# Substitutions in a minibinder against a Citrus Bet v I/Major latex protein

The target is a Bet v I/Major latex protein domain-containing protein from Citrus, and the sequence used may be a single domain of it. The site lies mostly on its β-strands, with a helix and loops alongside.

Target sequence: MKNMKGQVVLNLPAEKAWEMYRNNEIISKINPEMLAHAEYIQGDGSPGSLRLFKLGPAVHSYVKESIEKIEGVETGRSVTYLVVDGELKGIYDPYRVTISFTPVEGKQDEMCIAEWAAEFEPLTTSTPAPEKARDAALGFLKCFDKFQLSY

Starting minibinder, 90 residues: MSAAFERLREELLRLRNREVDMQAVYREYPDGSALIIVLFEAGDTSMFFRLSYGDEDFEDFEDFLEAAAERVEERYEIFLARLRRRRRRR

Predicted starting complex, target first:
């Protein structure tokens, strides 16, 4: 079992980033060129739920959709999921990701650290580590900085 | 409710064993379309399939349910073959 991690600083509070990530109506509006649709096709986001992402045109040469089984949730902090269908399932099996948002001490009203952490097994020995998936995920998370929540 | 849906349920029950977990989900959408999803899991190995009603693939709901029942068994056998290959290569 192999591992890869990456992180990016977001200029918003961890709890707001968490809400944006976990809410299907919000996450699908942040950058539709990267992620166009989000839906729980089973469950409500708790462990055992299935979440469908339909990706946007900017990433279609790599991934068009992904179905994630939610394995664990630390509310306000992290979610762990297993990819069970989609293009990445045909490259890495298993492919398990934890997305987390950590407040920055002393600046918890202004910023957080978003982390992407993957556990994976490439299907072939020539399959590279999932750097493209990492870069896409972190790039999308960074888009949270420019999105203004409408309440 | 239909005989074909009962066949899908019976197929899932027949395929159960202590080594393989199975989940089957049926969803209907407001536009009249429907979705069947089956997920097979054993340890870190999984297999997912999806069958949709209300697009080009199916025009008859009963045909959709019968196709789903048939594909569950087909996909389960593929999953078992994948498990056997992984055990031999560990």
């Amino acid at each position: 079992m192999k591992n890869m991690k990456g992180q990016v600083v977001l200029n918003l509070p961890a709890e707001k980033a968490w809400e944006m990530y976990r809410n299907n109506e919000i996450i699908s509006k942040i950058n539709p060129e990267m992620l166009a649709h989000a839906e729980y096709i089973q469950g409500d986001g708790s462990p055992g739920s299935l979440r469908l992402f339909k990706l946007g045109p900017a990433v279609h040469s790599y991934v068009k959709e992904s179905i994630e089984k939610i394995e664990g949730v630390e509310t306000g902090r992290s979610v762990t999921y297993l990819v069970v269908d989609g293009e990445l399932k045909g490259i890495y099996d298993p492919y398990r990701v934890t997305i987390s948002f950590t407040p920055v001490e002393g600046k918890q009203d202004e910023m957080c650290i978003a982390e992407w952490a993957a556990e994976f097994e490439p299907l072939t020995t020539s399959t590279p580590a999932p750097e493209k998936a990492r870069d896409a995920a972190l790039g999308f998370l960074k888009c949270f900085d420019k999105f203004q929540l409408s309440y | 409710m239909s005989a074909a849906f009962e066949r899908l349920r019976e197929e899932l029950l027949r395929l159960r064993n202590r080594e393989v977990d199975m989940q089957a989900v049926y969803r209907e959408y407001p536009d009249g379309s429907a979705l069947i999803i089956v997920l097979f899991e054993a340890g870190d190995t999984s297999m997912f399939f999806r069958l949709s009603y209300g697009d080009e693939d199916f025009e008859d709901f009963e045909d959709f349910l019968e196709a789903a029942a048939e594909r569950v068994e087909e996909r389960y056998e593929i999953f078992l073959a994948r498990l056997r290959r992984r055990r031999r290569r560990r």

All structures and binding outcomes here are computed predictions, and none comes from an assay. The starting design cannot be placed reliably on the target. Each round modifies the best design so far, called the baseline, and substitution positions always refer to the binder.

## Round 1: S to Y at position 52

With Y52 engineered into the third strand, the binder is predicted to be a tighter partner, and this variant becomes the baseline. The tyrosine makes no persistent contact with the target, so the contacts do not explain the gain.

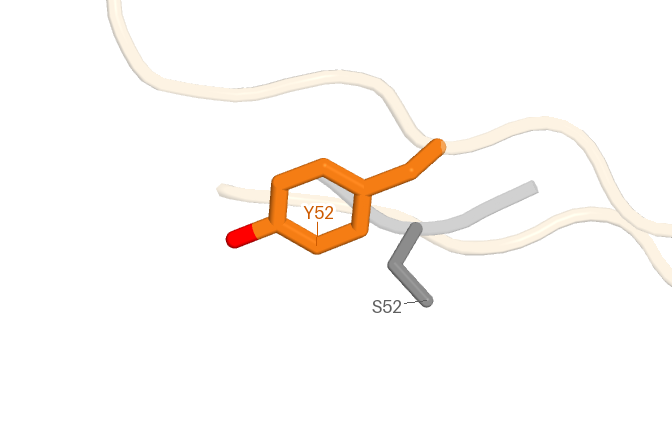
S to Y at position 52, with no target residue near enough to draw; close-ups show old side chains in gray, new ones in orange and target residues in blue. These views use one predicted model apiece and draw its polar contacts as dashes; the discussion ignores those that don't recur across predictions.

## Round 2: R to K at positions 27 and 82

This pair improves predicted binding and is carried forward. On the first strand, K27 keeps the arginine's salt bridge to target E39 but loses its packing against target I41. On the second helix, where R82 had no lasting contact, K82 pairs with target D93, although it also approaches the like charge of target K89. The new bridge may help, but neither substitution is tested alone.

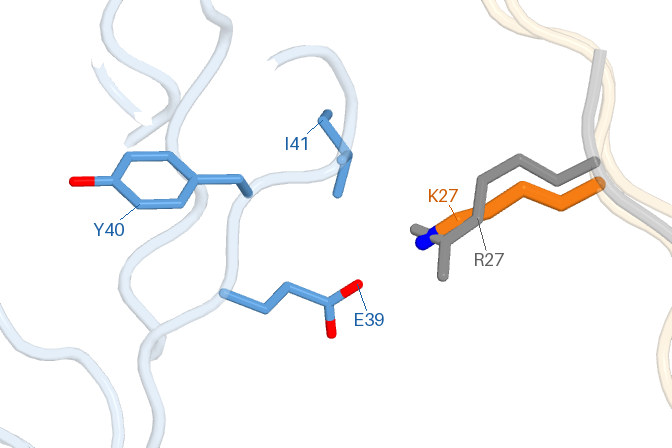
R to K at position 27, with target E39, Y40 and I41.

## Round 3: A to V at position 24, F to Y at 48, R to A at 86

This variant is predicted to bind far less tightly than the baseline, has no reliable pose and is dropped. Binder A24 had no stable contact, F48 lay against target I67, V84 and D85, and R86 formed a salt bridge and hydrogen bond with target D93. A hydroxyl on a largely nonpolar patch and the removal of that bridge are both plausible costs.

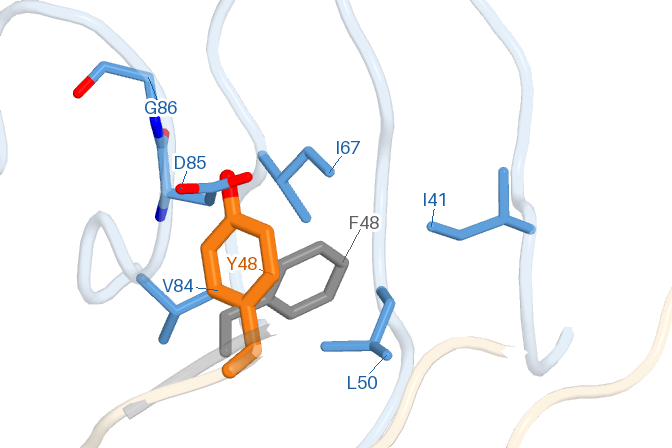
F to Y at position 48, overlaid on the earlier pose, with target I41, L50, I67, V84, D85 and G86.

## Round 4: F to M at position 48, R to E at 50

After these substitutions, the modelled hold is far looser and no dependable pose emerges, so the baseline stands. Methionine keeps position 48 nonpolar, whereas glutamate reverses the charge that paired binder R50 with target E65 and D85. Repulsion is the likelier cause, though the two effects are not separated.

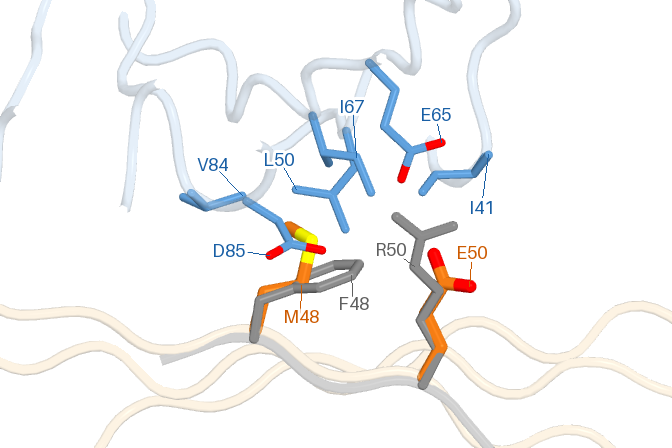
F to M at position 48 and R to E at 50, overlaid on the earlier pose, with target residues including E65, I67, V84 and D85.

## Round 5: V to I at position 25, K to V at 27

These substitutions leave the predicted hold much looser, with the binder's placement uncertain, and are discarded. Binder V25 rested against target Q42, and K27 paired with target E39. Valine cannot supply lysine's charge or reach, but the bulkier I25 may also contribute.

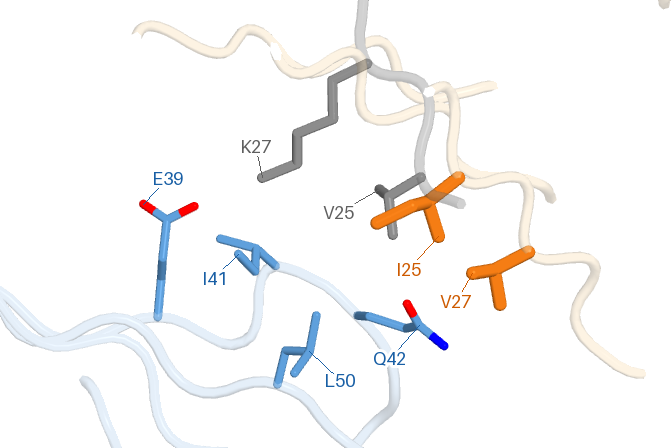
V to I at position 25 and K to V at 27, with target E39, I41, Q42 and L50.

## Round 6: F to L at position 48

With L48 built in, the target is expected to find the binder a far tighter partner, and the baseline is updated. Leucine meets the same target residues as phenylalanine: I67, V84 and D85. Elsewhere, binder K27 gains a hydrogen bond to the backbone of target Y40, and binder Y29 gains one to target E39. The smaller side chain may let the first strand settle more closely.

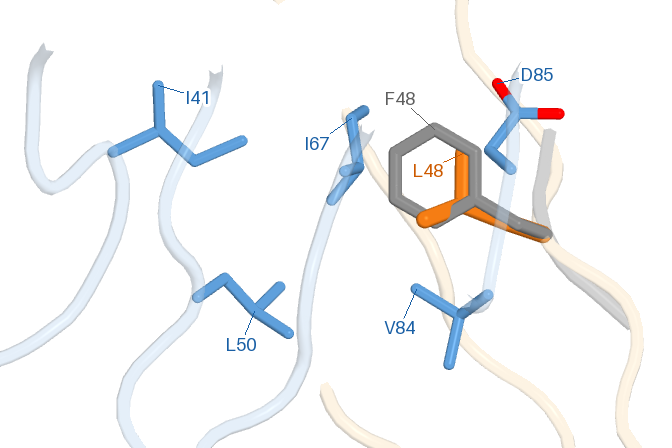
F to L at position 48, with target I41, L50, I67, V84 and D85.

## Round 7: R to K at position 50

This substitution scarcely moves predicted binding, and the baseline keeps arginine. Lysine preserves the salt bridges to target E65 and D85 while giving up packing against target I67. Positive charge therefore appears to matter more here than the shape of the group carrying it.

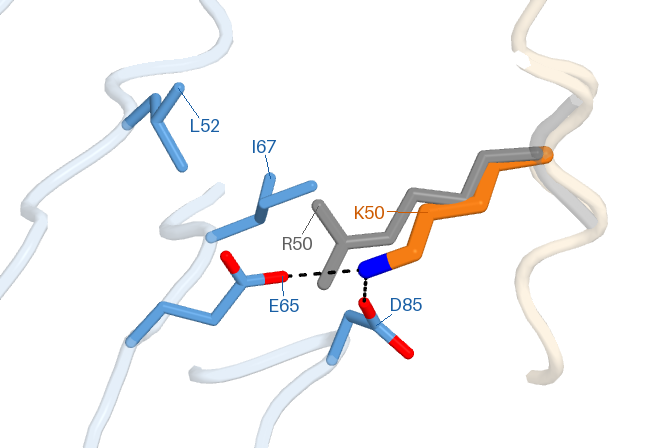
R to K at position 50, with target L52, E65, I67 and D85.

## Round 8: L to A at position 48

The A48 variant is computed to bind less tightly than the baseline and is set aside. Alanine still touches target D85 but no longer reaches I67 or V84. Binder I37 picks up contact with target I67, apparently without compensating. Together with round 6, this suggests that the patch suits an intermediate side-chain size.

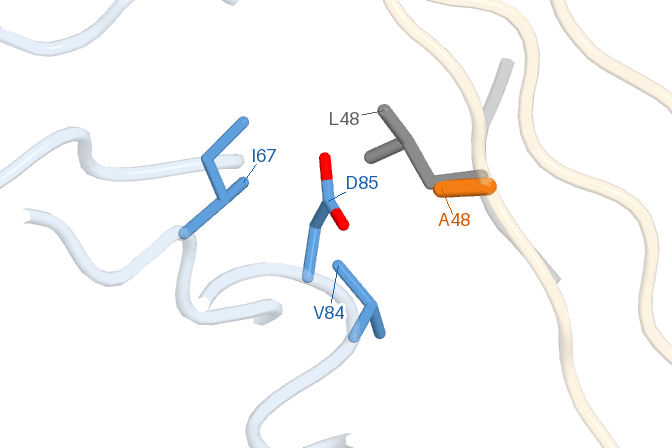
L to A at position 48, with target I67, V84 and D85.

## Round 9: Q to L at position 23, E to D at 41

After this pair, the binder is predicted to hold on more loosely, and neither substitution is kept. L23 exchanges a hydrogen bond to the backbone of target G48 for packing against target Q42 and L50. On the second strand, D41 retains the salt bridge to target K69. The hydrogen bonds gained in round 6 disappear, which may account for the decline.

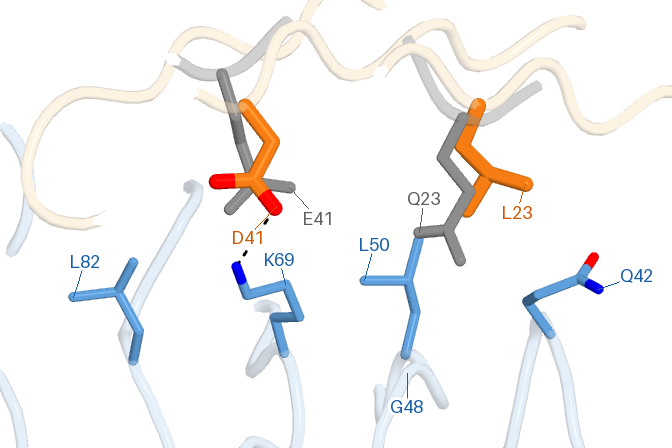
Q to L at position 23 and E to D at 41, with target Q42, G48, L50, K69 and L82.

## Round 10: S to Y at position 46, R to N at 50

These substitutions leave the computed hold far looser, without a trustworthy pose, and the baseline is unchanged. Binder S46 hydrogen-bonded to target K89 through both backbone and side chain, an arrangement tyrosine may crowd. Neutral asparagine also cannot replace the salt bridges from binder R50 to target E65 and D85.

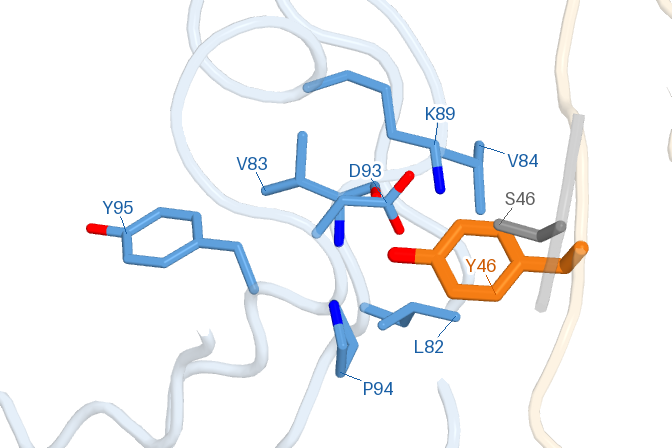
S to Y at position 46, overlaid on the earlier pose, with target residues including L82, V84, K89 and D93.

## Round 11: S to L at position 46, R to K at 86

With L46 and K86, the binder is predicted to be a much looser partner, so the baseline remains. L46 contacts target L82 but loses the hydrogen bonds to target K89. K86 only grazes target D93, where arginine formed a salt bridge, and binder E41 stops packing against target K69. The added nonpolar contact seems a poor exchange for these polar interactions.

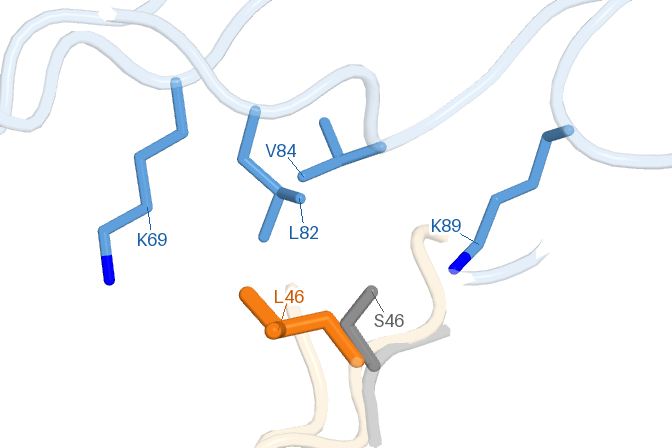
S to L at position 46, with target K69, L82, V84 and K89.

## Round 12: R to D at position 50

This substitution severely impairs predicted binding, leaves the pose unresolved and is not retained. Aspartate puts a negative charge where arginine paired with target E65 and D85. Because it is made alone, it supports the inference that losing this positive charge also contributes in rounds 4 and 10.

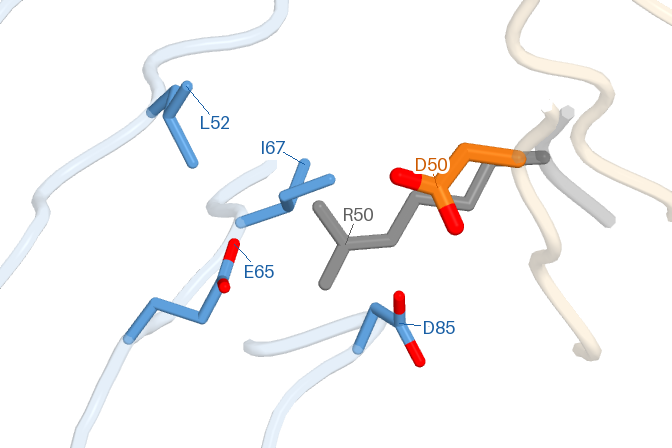
R to D at position 50, overlaid on the earlier pose, with target L52, E65, I67 and D85.

## Round 13: Q to T at position 23

The T23 variant is predicted to bind about as tightly as the baseline, which keeps glutamine. Threonine loses the hydrogen bond to the backbone of target G48 and forms no lasting replacement. That bond appears dispensable here, so its loss alone is unlikely to explain round 9.

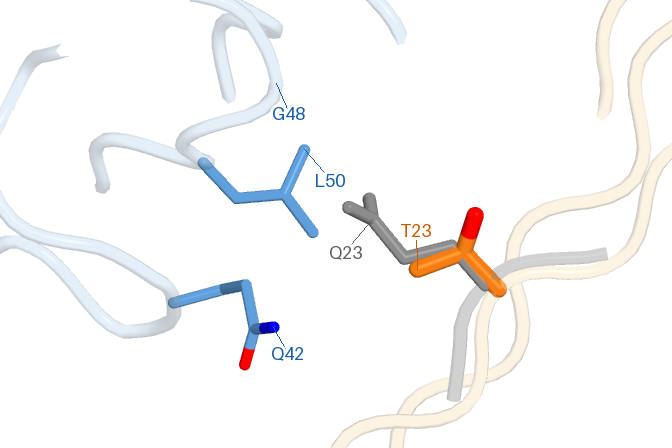
Q to T at position 23, with target Q42, G48 and L50.

## Round 14: I to V at position 37, E to R at 73

After these substitutions, the modelled binder holds on more tightly and becomes the baseline. I37 packed against target I41, whereas V37 only brushes target I41 and L50. Position 73, on the second helix, has no persistent contact before or after. Binder Q23 gains packing and a hydrogen bond with target Q42, which also bonds to the backbone of binder A24. The first strand may be better seated, but neither substitution can be credited individually.

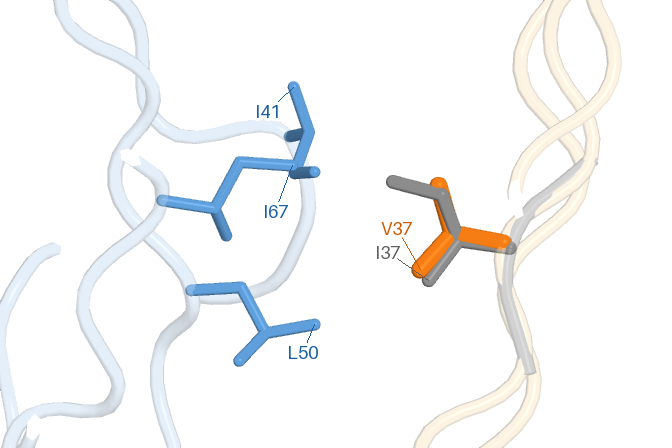
I to V at position 37, with target I41, L50 and I67.

## Round 15: Q to S at position 23, S to D at 46, L to K at 48

This combination leaves the predicted hold far looser, with no settled pose, and is discarded. It shortens binder Q23, which bonded to target Q42 and G48, and replaces the serine that bonded to target K89. It also puts a charge against target I67 and V84, a plausible penalty that this round does not isolate.

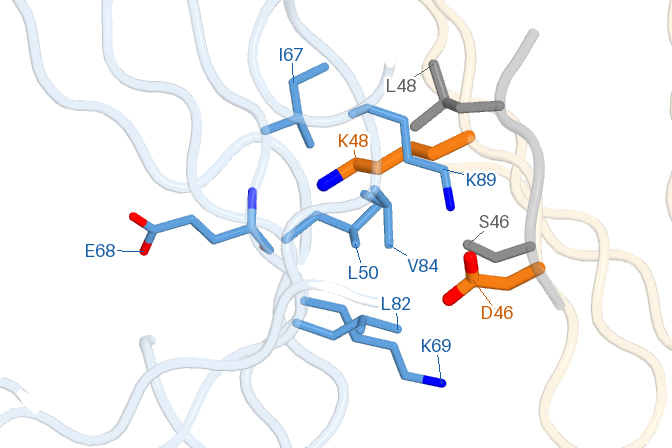
L to K at position 48 and S to D at 46, overlaid on the earlier pose, with target residues including I67, V84 and K89.

## Round 16: A to V at position 24, V to A at 25, Y to L at 26

With these first-strand substitutions, the binder is expected to be a tighter partner, and all are carried forward. V24 keeps the backbone hydrogen bond to target Q42, A25 still rests against Q42, and position 26 remains without stable contact. Binder Q23 loses its packing against target Q42, and binder K27 its salt bridge to target E39, so the contacts do not explain the gain.

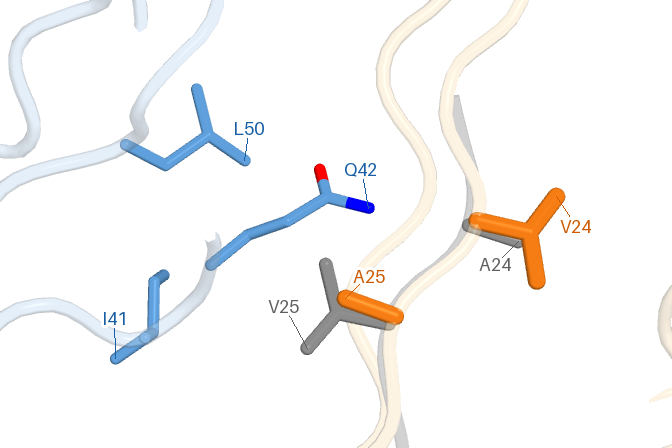
V to A at position 25 and A to V at 24, with target I41, Q42 and L50.

## Round 17: Q to L at position 23, L to F at 39

This pair impairs predicted binding and is dropped. L23 touches target Q42 but forfeits hydrogen bonds to target Q42, K69 and G48. F39 meets target K69 and V84, as leucine did. Also lost are binder V24's backbone bond to target Q42, binder E41's packing against target K69 and binder D44's salt bridge to target R96, suggesting a wider shift in fit.

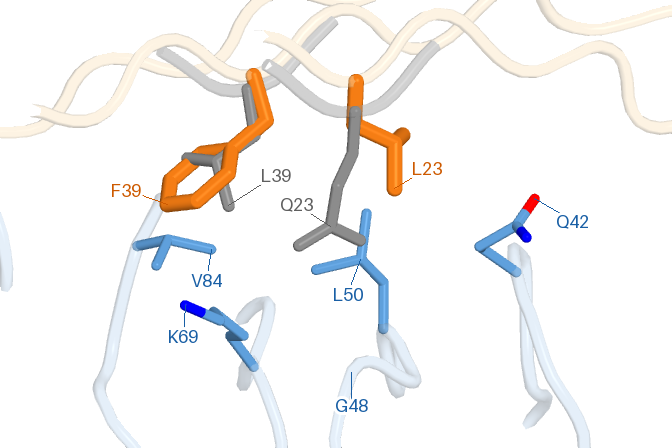
Q to L at position 23 and L to F at 39, with target Q42, G48, L50, K69 and V84.

## Round 18: A to L at position 25, E to K at 41

This variant is computed to bind less tightly than the baseline and is not adopted. L25 contacts target I41 instead of Q42. K41 trades the salt bridge with target K69 for one with target E71, but approaches the like charge of target R96. Binder D21 and K27 gain salt bridges to target K69 and E39, respectively, yet the hydrogen bonds from round 6 are lost. The new charge pairs apparently do not compensate.

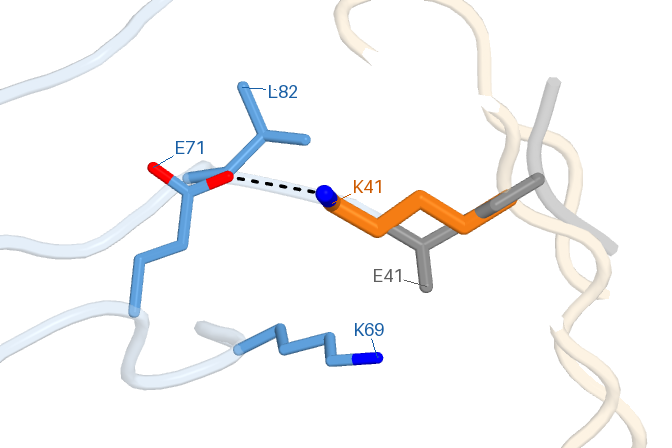
E to K at position 41, with target K69, E71 and L82.

## Final design

The best design overall comes from round 16 and accumulates the substitutions of rounds 1, 2, 6, 14 and 16. It is predicted to bind far better than the start, with a confidently modelled interface.

Final sequence: MSAAFERLREELLRLRNREVDMQVALKEYPDGSALIVVLFEAGDTSMLFRLYYGDEDFEDFEDFLEAAAERVRERYEIFLAKLRRRRRRR

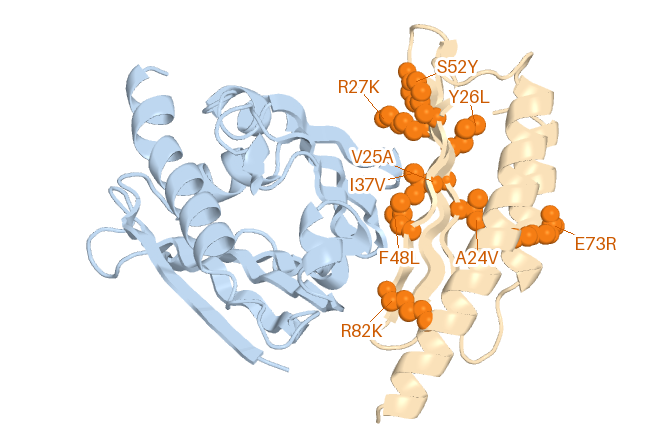
The final complex, with the target in pale blue, the binder in pale orange and side chains that differ from the start as orange spheres.

## What the predictions favor for this target

The clearest preferences lie on the binder's third strand. Position 48 favors leucine against target I67 and V84, over both phenylalanine and alanine. Position 50 favors arginine or lysine facing target E65 and D85. Serine at 46 bonds to target K89, and every variant replacing it fares much worse, although each carries other substitutions.

On the first strand, the favored design uses hydrogen bonds from Q23, V24, K27 and Y29 to target residues including E39, Y40 and Q42, with a small residue at 25. Binder V37 and L39 supply nonpolar packing against target I41 and V84. Acidic binder residues at 41 and 44 meet target K69 and R96, while basic ones at 82 and 86 meet target D93.

The predictions argue most directly against negative charge at 50 and against too much or too little bulk at 48. Evidence from combined substitutions also discourages leucine at 23, bulky residues at 46, positive charge at 41 or 48, and replacing R86.